Researcher: The target is a 3-hydroxyacyl-CoA dehydrogenase from Microbacteriaceae, possibly just one domain of it.

Target sequence: MISFPAVVDILDTDQPFTEAQSILESLTLCVLEVLAGVRDLDQVARWVSEDVYHHLMQRVVLSARARQVKGERLIRPTFTIGRTVHSEPVPGVIEGVVIVHGKARTRAVALRLERLETRWRASAINVL

Starting nanobody: EVQLVESGGGLVQAGGSLRLSCVASGISLSDSMNAWYRQPPGNERDWVATIDDGSTFYADSVKGRFTVSRDNAKNTLYLQMNSLEPEDTATYYCWDMAYQIWGQGTLVTVSS

Folding the sequences together gives this model.
Amino acid sequence: MISFPAVVDILDTDQPFTEAQSILESLTLCVLEVLAGVRDLDQVARWVSEDVYHHLMQRVVLSARARQVKGERLIRPTFTIGRTVHSEPVPGVIEGVVIVHGKARTRAVALRLERLETRWRASAINVL
Amino acid sequence: EVQLVESGGGLVQAGGSLRLSCVASGISLSDSMNAWYRQPPGNERDWVATIDDGSTFYADSVKGRFTVSRDNAKNTLYLQMNSLEPEDTATYYCWDMAYQIWGQGTLVTVSS
């Protein structure tokens, strides 16, 4: 019996590791802009859970108060992504850390993504 | 159908320039965050540049040489690549965050 030496075609709709990196990096840039006060929190609402949304809202208030106390102006940040590491501890869950280099400092953003049908959504975001 | 289609890749000599395009259909780029990624042969896909409403971001390796832009009237994302180097050889992919989709890629080969 001759087995067909098949390379099973991968469906073109599923590249989890490639999608994980781009989602982690895109959300990180968006969230840092939100915390800097230059992006509306509602622009990220579709990509985060309700709990993350409320957490970010509290952080936006705290970040705005800190800028006011320090007399800092709103400045559109310049960021570059340094490094992204991630893993899939269980199917449908990605945990990742994105290192971002800003003008004044390097920051780490930890994210947990969960698969919702055909899209990924953040169930936890911590700016460290 | 929702899709992103890249074009403009090809063979170019070191020091040359190329302009990549990514045409979106079925979605609007104007309210999203869009990015270019690239995958060198045998390597992982790397971030190149991101654009959203009012901001652009670049990887250190392309800063000053590449420019990302977006024409919302044409629903098209662009990557102007100048001063190309052999290490820029890769398949370049367009990414849309709102719909979390990729294009199929366009190959750029930079010869020395």
């Amino acid at each position: 019996m001759i087995s067909f030496p098949a390379v099973v075609d991968i469906l073109d709709t599923d590249q989890p590791f490639t999608e994980a990196q781009s989602i982690l990096e895109s959300l990180t840039l968006c969230v840092l802009e939100v915390l800097a006060g230059v992006r509306d929190l509602d622009q990220v609402a579709r990509w985060v859970s309700e709990d993350v949304y409320h957490h970010l809202m509290q952080r936006v208030v705290l970040s705005a108060r800190a800028r006011q106390v320090k007399g800092e102006r709103l400045i559109r940040p310049t960021f570059t992504i340094g490094r992204t590491v991630h893993s899939e501890p269980v199917p449908g869950v990605i945990e990742g850390v994105v290192i971002v280099h800003g003008k004044a400092r390097t920051r780490a953003v930890a994210l947990r993504l969960e698969r919702l049908e055909t899209r990924w959504r953040a169930s936890a975001i911590n700016v460290l | 159908e929702v899709q992103l289609v890249e074009s403009g890749g090809g063979l170019v000599q070191a020091g040359g320039s190329l302009r990549l395009s990514c045409v979106a259909s079925g979605i609007s780029l104007s309210d999203s965050m869009n990015a270019w990624y690239r995958q060198p042969p045998g390597n992982e896909r790397d971030w190149v540049a991101t654009i959203d409403d009012g901001s652009t971001f670049y990887a250190d390796s392309v800063k000053g040489r590449f420019t990302v832009s977006r024409d919302n009237a044409k629903n098209t994302l662009y990557l102007q690549m100048n001063s190309l180097e052999p290490e820029d050889t890769a398949t370049y992919y367009c990414w849309d965050m709102a719909y979390q989709i990729w294009g199929q890629g366009t190959l750029v080969t930079v010869s020395s």

How does it sit?

Modeller: Every structure and outcome here is a computed prediction, with no laboratory measurement behind it. Numbering runs sequentially along each chain, without an antibody scheme.

The nanobody lies along a target helix. Its M33, W95 and M97 gather around target S26, while Q100 reaches target R119 and W120. CDR2 meets target E33, R39, R76 and F79. The framework joins in, with Y37 hydrogen bonding to target E25 and the binder's W47 resting on target T80 and I81. This design is our first template, the running best against which each round is compared.

Researcher: What happens with S55D in CDR2 and M97Y in CDR3?

Modeller: The pair is predicted to be strongly deleterious, and no reliable pose emerges. In the template, S55 hydrogen bonds to target E33 and R76, and M97 lies against target I23, S26, L27 and W47. Aspartate might repel E33 and tyrosine might crowd the helix, but their effects can't be separated.

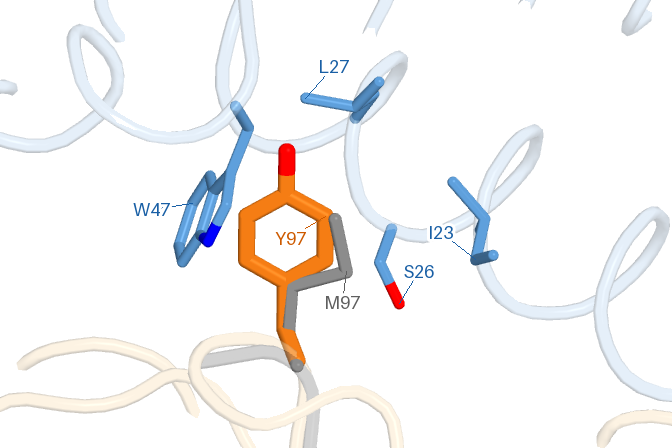
M97Y laid onto the template's pose, with the old side chain gray, the new one orange, and target I23, S26, L27 and W47 blue. These views use one predicted model apiece and draw its polar contacts as dashes; the text goes by what most predictions agree on, which may be fewer bonds.

Researcher: And Y58P in CDR2 with Q100S in CDR3?

Modeller: That is a much poorer predicted binder, again without a dependable pose. Y58 normally makes a backbone hydrogen bond to target T80, which proline could disturb. Q100 packs against target I23, R119 and W120 and bonds to the W120 backbone, a reach serine probably lacks. Either swap could be responsible.

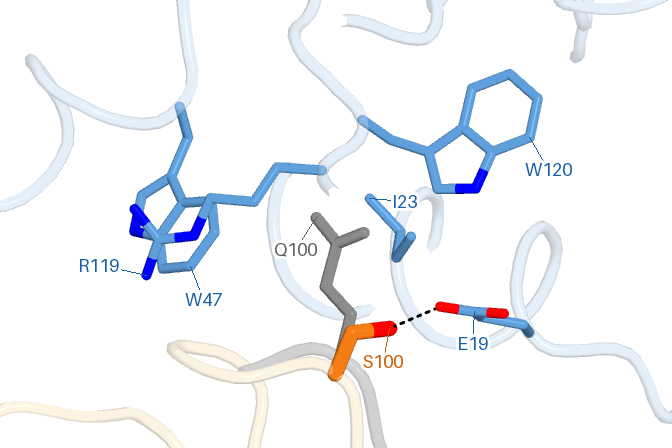
Q100S beside target I23, R119 and W120.

Researcher: What about A59V alone, in CDR2?

Modeller: The modelled interface deteriorates. Alanine and valine both merely graze target T80, and binder A98 even gains a backbone hydrogen bond to target R119. The contacts don't explain this result.

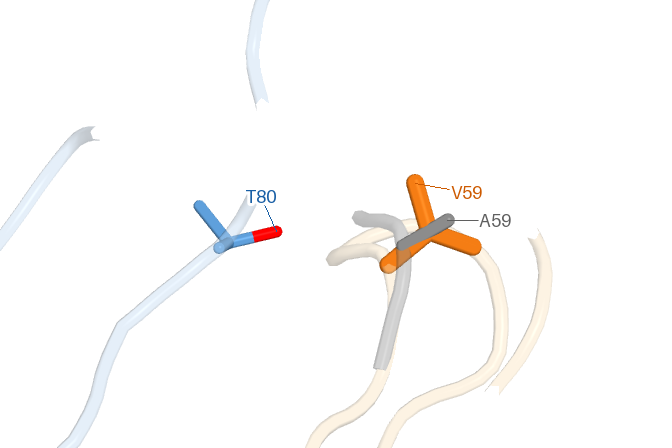
A59V next to target T80.

Researcher: How does S55Q fare by itself?

Modeller: It is predicted to bind far worse. Glutamine leans on target R76 but loses serine's hydrogen bonds to that residue and to E33. Binder D52 also stops packing against target R39, and the A98 backbone bond reappears without compensating. Glutamine can form hydrogen bonds too, so I infer that its extra length is the problem.

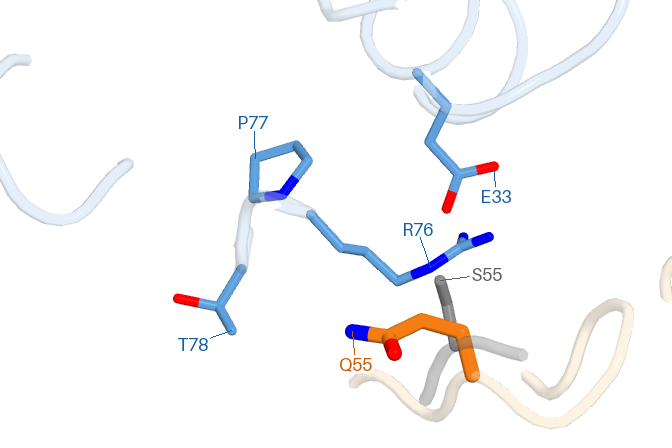
S55Q with target E33, R76, P77 and T78.

Researcher: Suppose S55Q comes with W95Q, in CDR3.

Modeller: The combination is predicted to be highly deleterious and cannot be placed with confidence. The template's W95 covers target S22 and I23 and hydrogen bonds to S26. Glutamine lacks that broad ring, but S55Q is damaging enough alone that this says little about position 95.

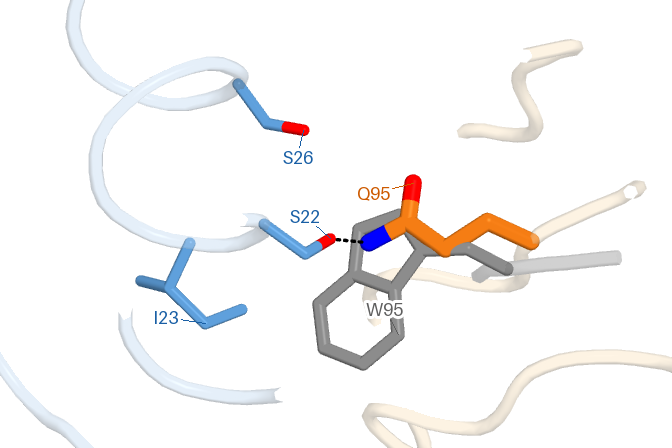
W95Q facing target S22, I23 and S26.

Researcher: What do S55R and A59I do together in CDR2?

Modeller: The modelled interface deteriorates sharply. Arginine forms a salt bridge with target E33, bonds to the V38 backbone and packs against R76. However, it also brings positive charge close to target R39 and R76, replacing serine's hydrogen bond to R76 with possible repulsion. I59 only brushes target T80, though round 3 warns against assuming it is harmless.

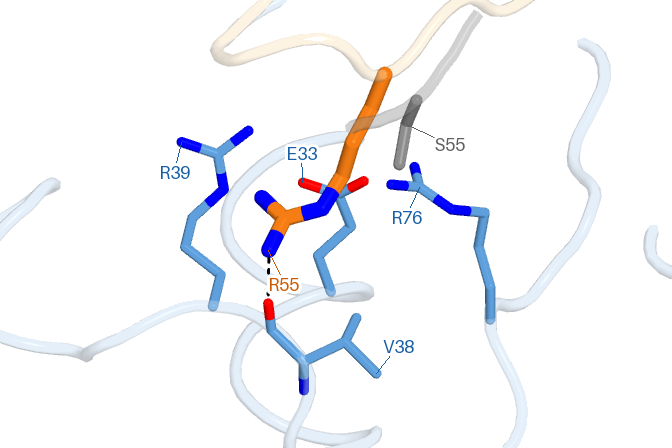
S55R among target E33, V38, R39 and R76.

Researcher: Next is S55Y, with Y99I in CDR3.

Modeller: This is a far poorer predicted binder. Like glutamine, tyrosine rests on target R76 without serine's hydrogen bonds, and binder D52 loses its packing on target R39. I99 sits more closely against target R119 than Y99 does. The resemblance to S55Q points toward position 55, although neither swap is isolated.

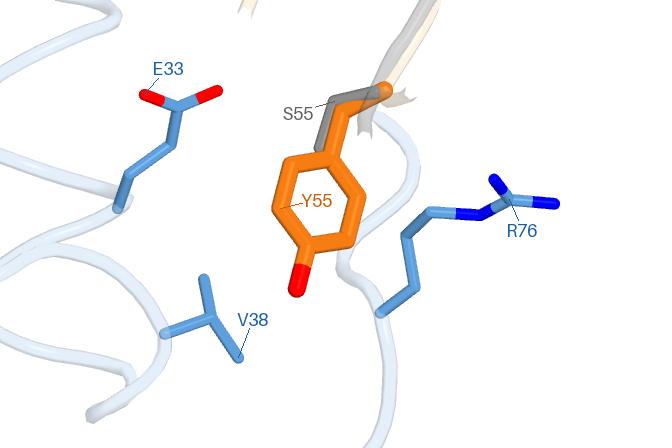
S55Y near target E33, V38 and R76.

Researcher: How about M97I and Y99R, both in CDR3?

Modeller: Together they are predicted to bind much worse, with no trustworthy pose. Isoleucine branches close to the backbone and may fit differently from methionine against target L27 and W47. Y99 hardly touches target R119, but arginine there could introduce repulsion. Both explanations are conjecture.

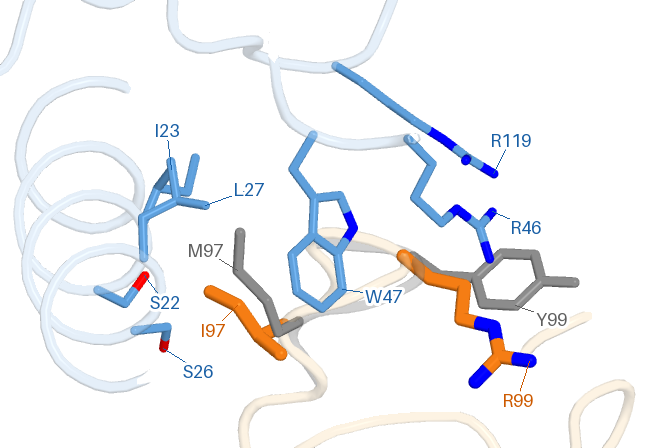
M97I and Y99R laid onto the template's pose, by target I23, L27, W47 and R119.

Researcher: What does W95N do alone?

Modeller: It is predicted to be severely deleterious, and the pose becomes uncertain. This time the effect belongs to position 95. Asparagine is polar but small, and probably cannot cover target S22 and I23 while reaching S26 as tryptophan does.

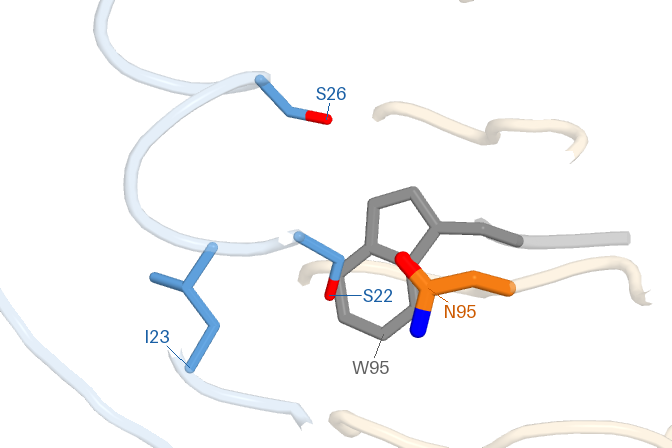
W95N opposite target S22, I23 and S26.

Researcher: And M97L alone?

Modeller: The modelled interface improves, so M97L enters the template. Leucine keeps the packing against target S26, L27 and W47 while giving up I23. The gain therefore doesn't come from touching more residues. Leucine is less flexible than methionine and may fit this largely hydrophobic patch more neatly.

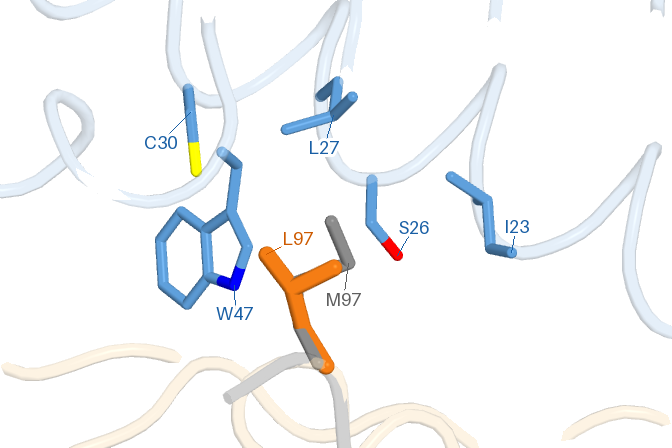
M97L with target I23, S26, L27, C30 and W47.

Researcher: From that template, what does L97R give?

Modeller: A much poorer predicted binder, with no convincing pose. Leucine's place against target L27 and W47 now has to accommodate a long, charged side chain. Shielding that charge from water without a partner would be costly, which plausibly explains the result.

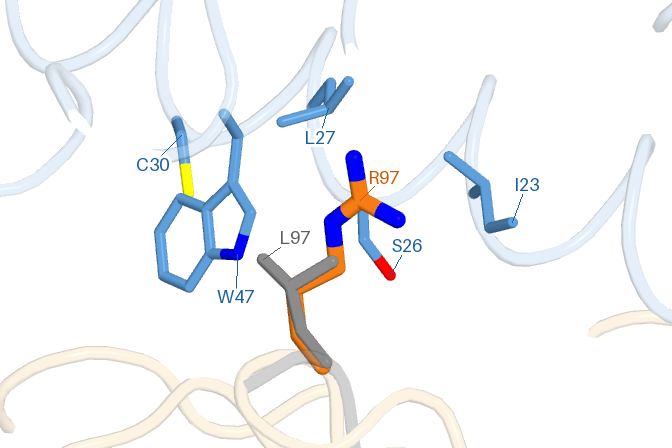
L97R laid onto the template's pose, near target S26, L27 and W47.

Researcher: What about D52T, in CDR2?

Modeller: It is predicted to bind worse. Aspartate forms a salt bridge with target R39 but sits near the like charge of E33. Threonine removes that repulsion, packing against E33 and hydrogen bonding to it, yet loses R39. Apparently relief on one side doesn't pay for the loss on the other.

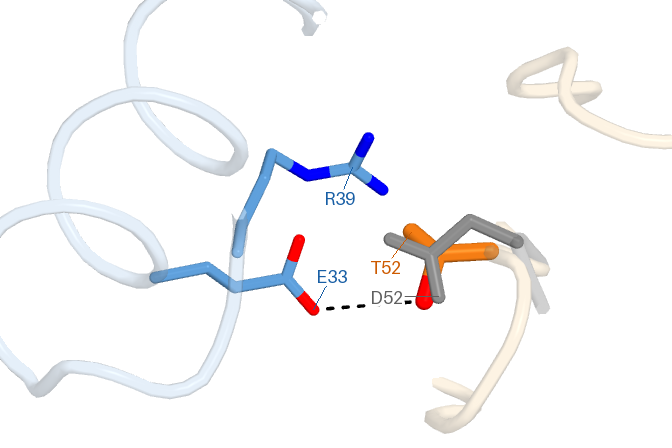
D52T with target E33 and R39.

Researcher: And L97R combined with Y99K?

Modeller: The pair is predicted to be strongly deleterious and yields no reliable pose. Lysine replaces a tyrosine that in this template packs against target R119, so it may add repulsion. But replacing leucine beside target L27 and W47 with arginine is enough alone, and all we learn is that lysine doesn't rescue it.

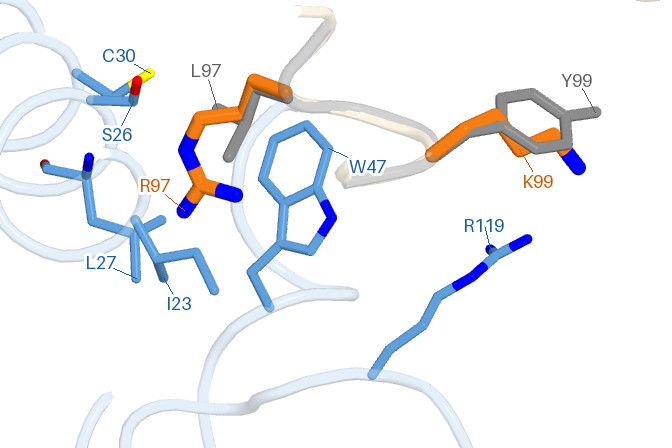
L97R and Y99K laid onto the template's pose, by target L27, W47 and R119.

Researcher: How do D52N and F57Y fare together in CDR2?

Modeller: They are predicted to be beneficial, and both join L97 in the template. Asparagine gives up the salt bridge but hydrogen bonds to both target E33 and R39, with a backbone bond and packing at R39 too. Its neutral amide can donate and accept, which suits a position between opposite charges.

Tyrosine keeps phenylalanine's packing on target E33 and F79, loses L29, and adds a hydrogen bond to E33. Binder S55 lets go of E33 but keeps R76, while binder R45 gains a backbone bond to target Q21. Neither swap can take the credit alone.

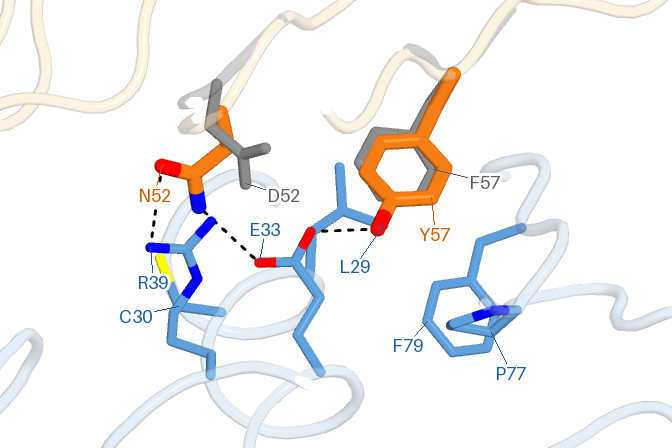
F57Y and D52N with target L29, E33, R39 and F79.

Researcher: What follows from N52A with Q100N?

Modeller: The design is predicted to bind far worse and has no dependable pose. Alanine cannot make asparagine's side-chain hydrogen bonds to target E33 and R39. At 100, asparagine keeps the amide but is a carbon shorter, and may miss the backbone of target W120. Their shares are unknown.

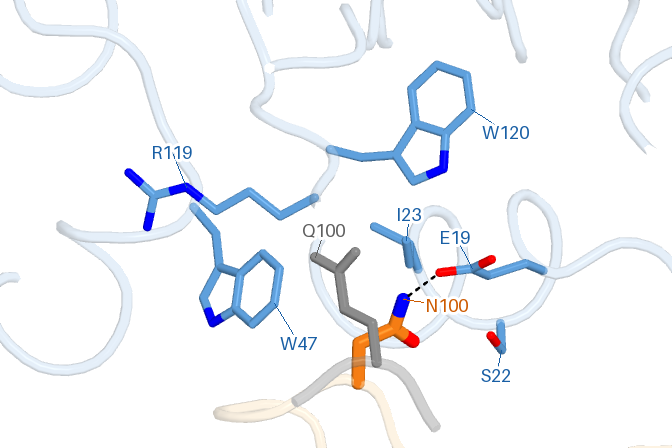
Q100N near target I23, R119 and W120.

Researcher: And N52V with L97F?

Modeller: The modelled interface deteriorates greatly. Valine retains packing on target R39 but none of asparagine's hydrogen bonds. Phenylalanine keeps leucine's contacts and adds target I23. Binder S55 regains target E33, but Q100 loses its packing on target W120, and binder R45 and K63 lose bonds to target Q21 and T80. Lost polar contacts, a bulky ring, or both could be at fault.

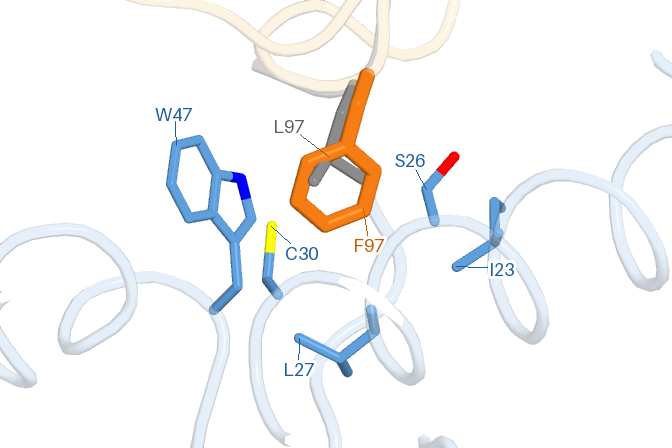
L97F against target I23, S26, L27 and W47.

Researcher: What about S55W and Y57S in CDR2?

Modeller: They make a much poorer predicted binder. Tryptophan packs against target R76 in place of serine's hydrogen bond. S57 bonds to the backbone of target F79 but gives up the ring's packing on E33 and F79 and its bond to E33. Farther away, binder L97 loses target L27, and binder R45 and W102 leave target T18, suggesting that the whole nanobody shifts.

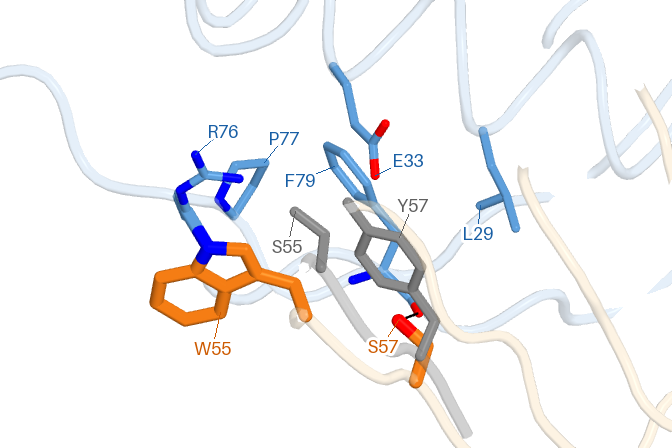
S55W and Y57S with target E33, R76 and F79.

Researcher: How does W95Y do?

Modeller: It is predicted to bind worse, though the drop is smaller than W95N causes in its round. Tyrosine stays on target S22 but loses I23 and the hydrogen bond to S26, and binder R45 loses its bond to target Q21. A smaller aromatic ring seems to do only part of tryptophan's job.

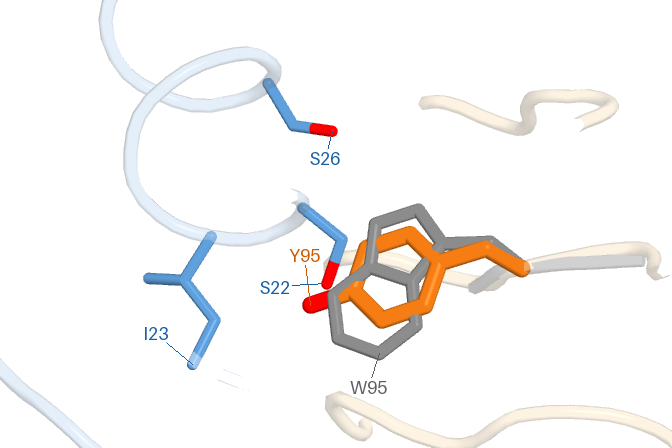
W95Y beside target S22, I23 and S26.

Researcher: And M33H in CDR1 with L97I?

Modeller: The pair is predicted to be deleterious. Histidine touches target S26, L29 and C30 just as methionine does, though it is more polar. Isoleucine keeps target S26 and W47 but trades L27 for I23, and binder R45 again loses target Q21. Leucine's shape may suit the patch better, but histidine could equally be the cause.

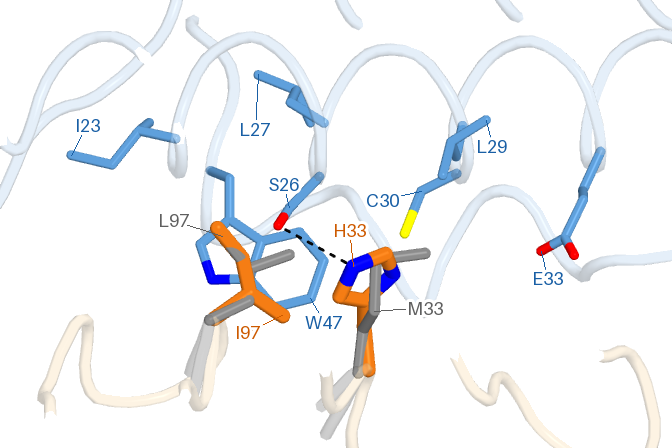
M33H and L97I with target I23, S26, L27, L29, C30 and W47.

Researcher: Which design comes out best overall?

Modeller: The template from round 14, carrying D52N, F57Y and M97L. It is a far better predicted binder than the start, and its interface is modelled with confidence.

Final sequence: EVQLVESGGGLVQAGGSLRLSCVASGISLSDSMNAWYRQPPGNERDWVATINDGSTYYADSVKGRFTVSRDNAKNTLYLQMNSLEPEDTATYYCWDLAYQIWGQGTLVTVSS

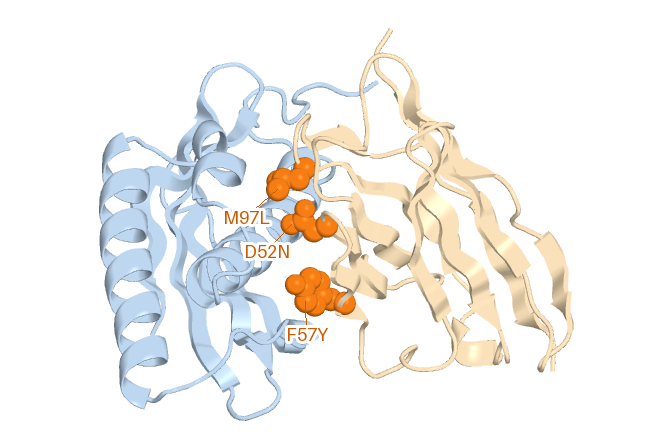
The final complex, with the target pale blue, the binder pale orange, and side chains that differ from the start as orange spheres.

Researcher: So what does this target want from a binder?

Modeller: Along the helix, the predictions favor tryptophan at binder position 95, covering target S22 and I23 and bonding to S26, and leucine at 97, against target L27 and W47. Binder M33 and Q100 flank them and are worth keeping, although they change only in pairs. Framework residues Y37, R45, W47 and W102 add contacts whose importance is untested.

Around target E33, R39 and R76, the predictions favor neutral hydrogen-bonding side chains: asparagine at 52 together with tyrosine at 57, and a small serine at 55 that keeps its bond to R76.

They disfavor larger residues at 55, smaller ones at 95, arginine at 97, valine at 59, and swaps at 52 that weaken the hold on target R39. An extra contact or salt bridge is no guarantee of better predicted binding, and side chains that match their site in size and polarity fare best.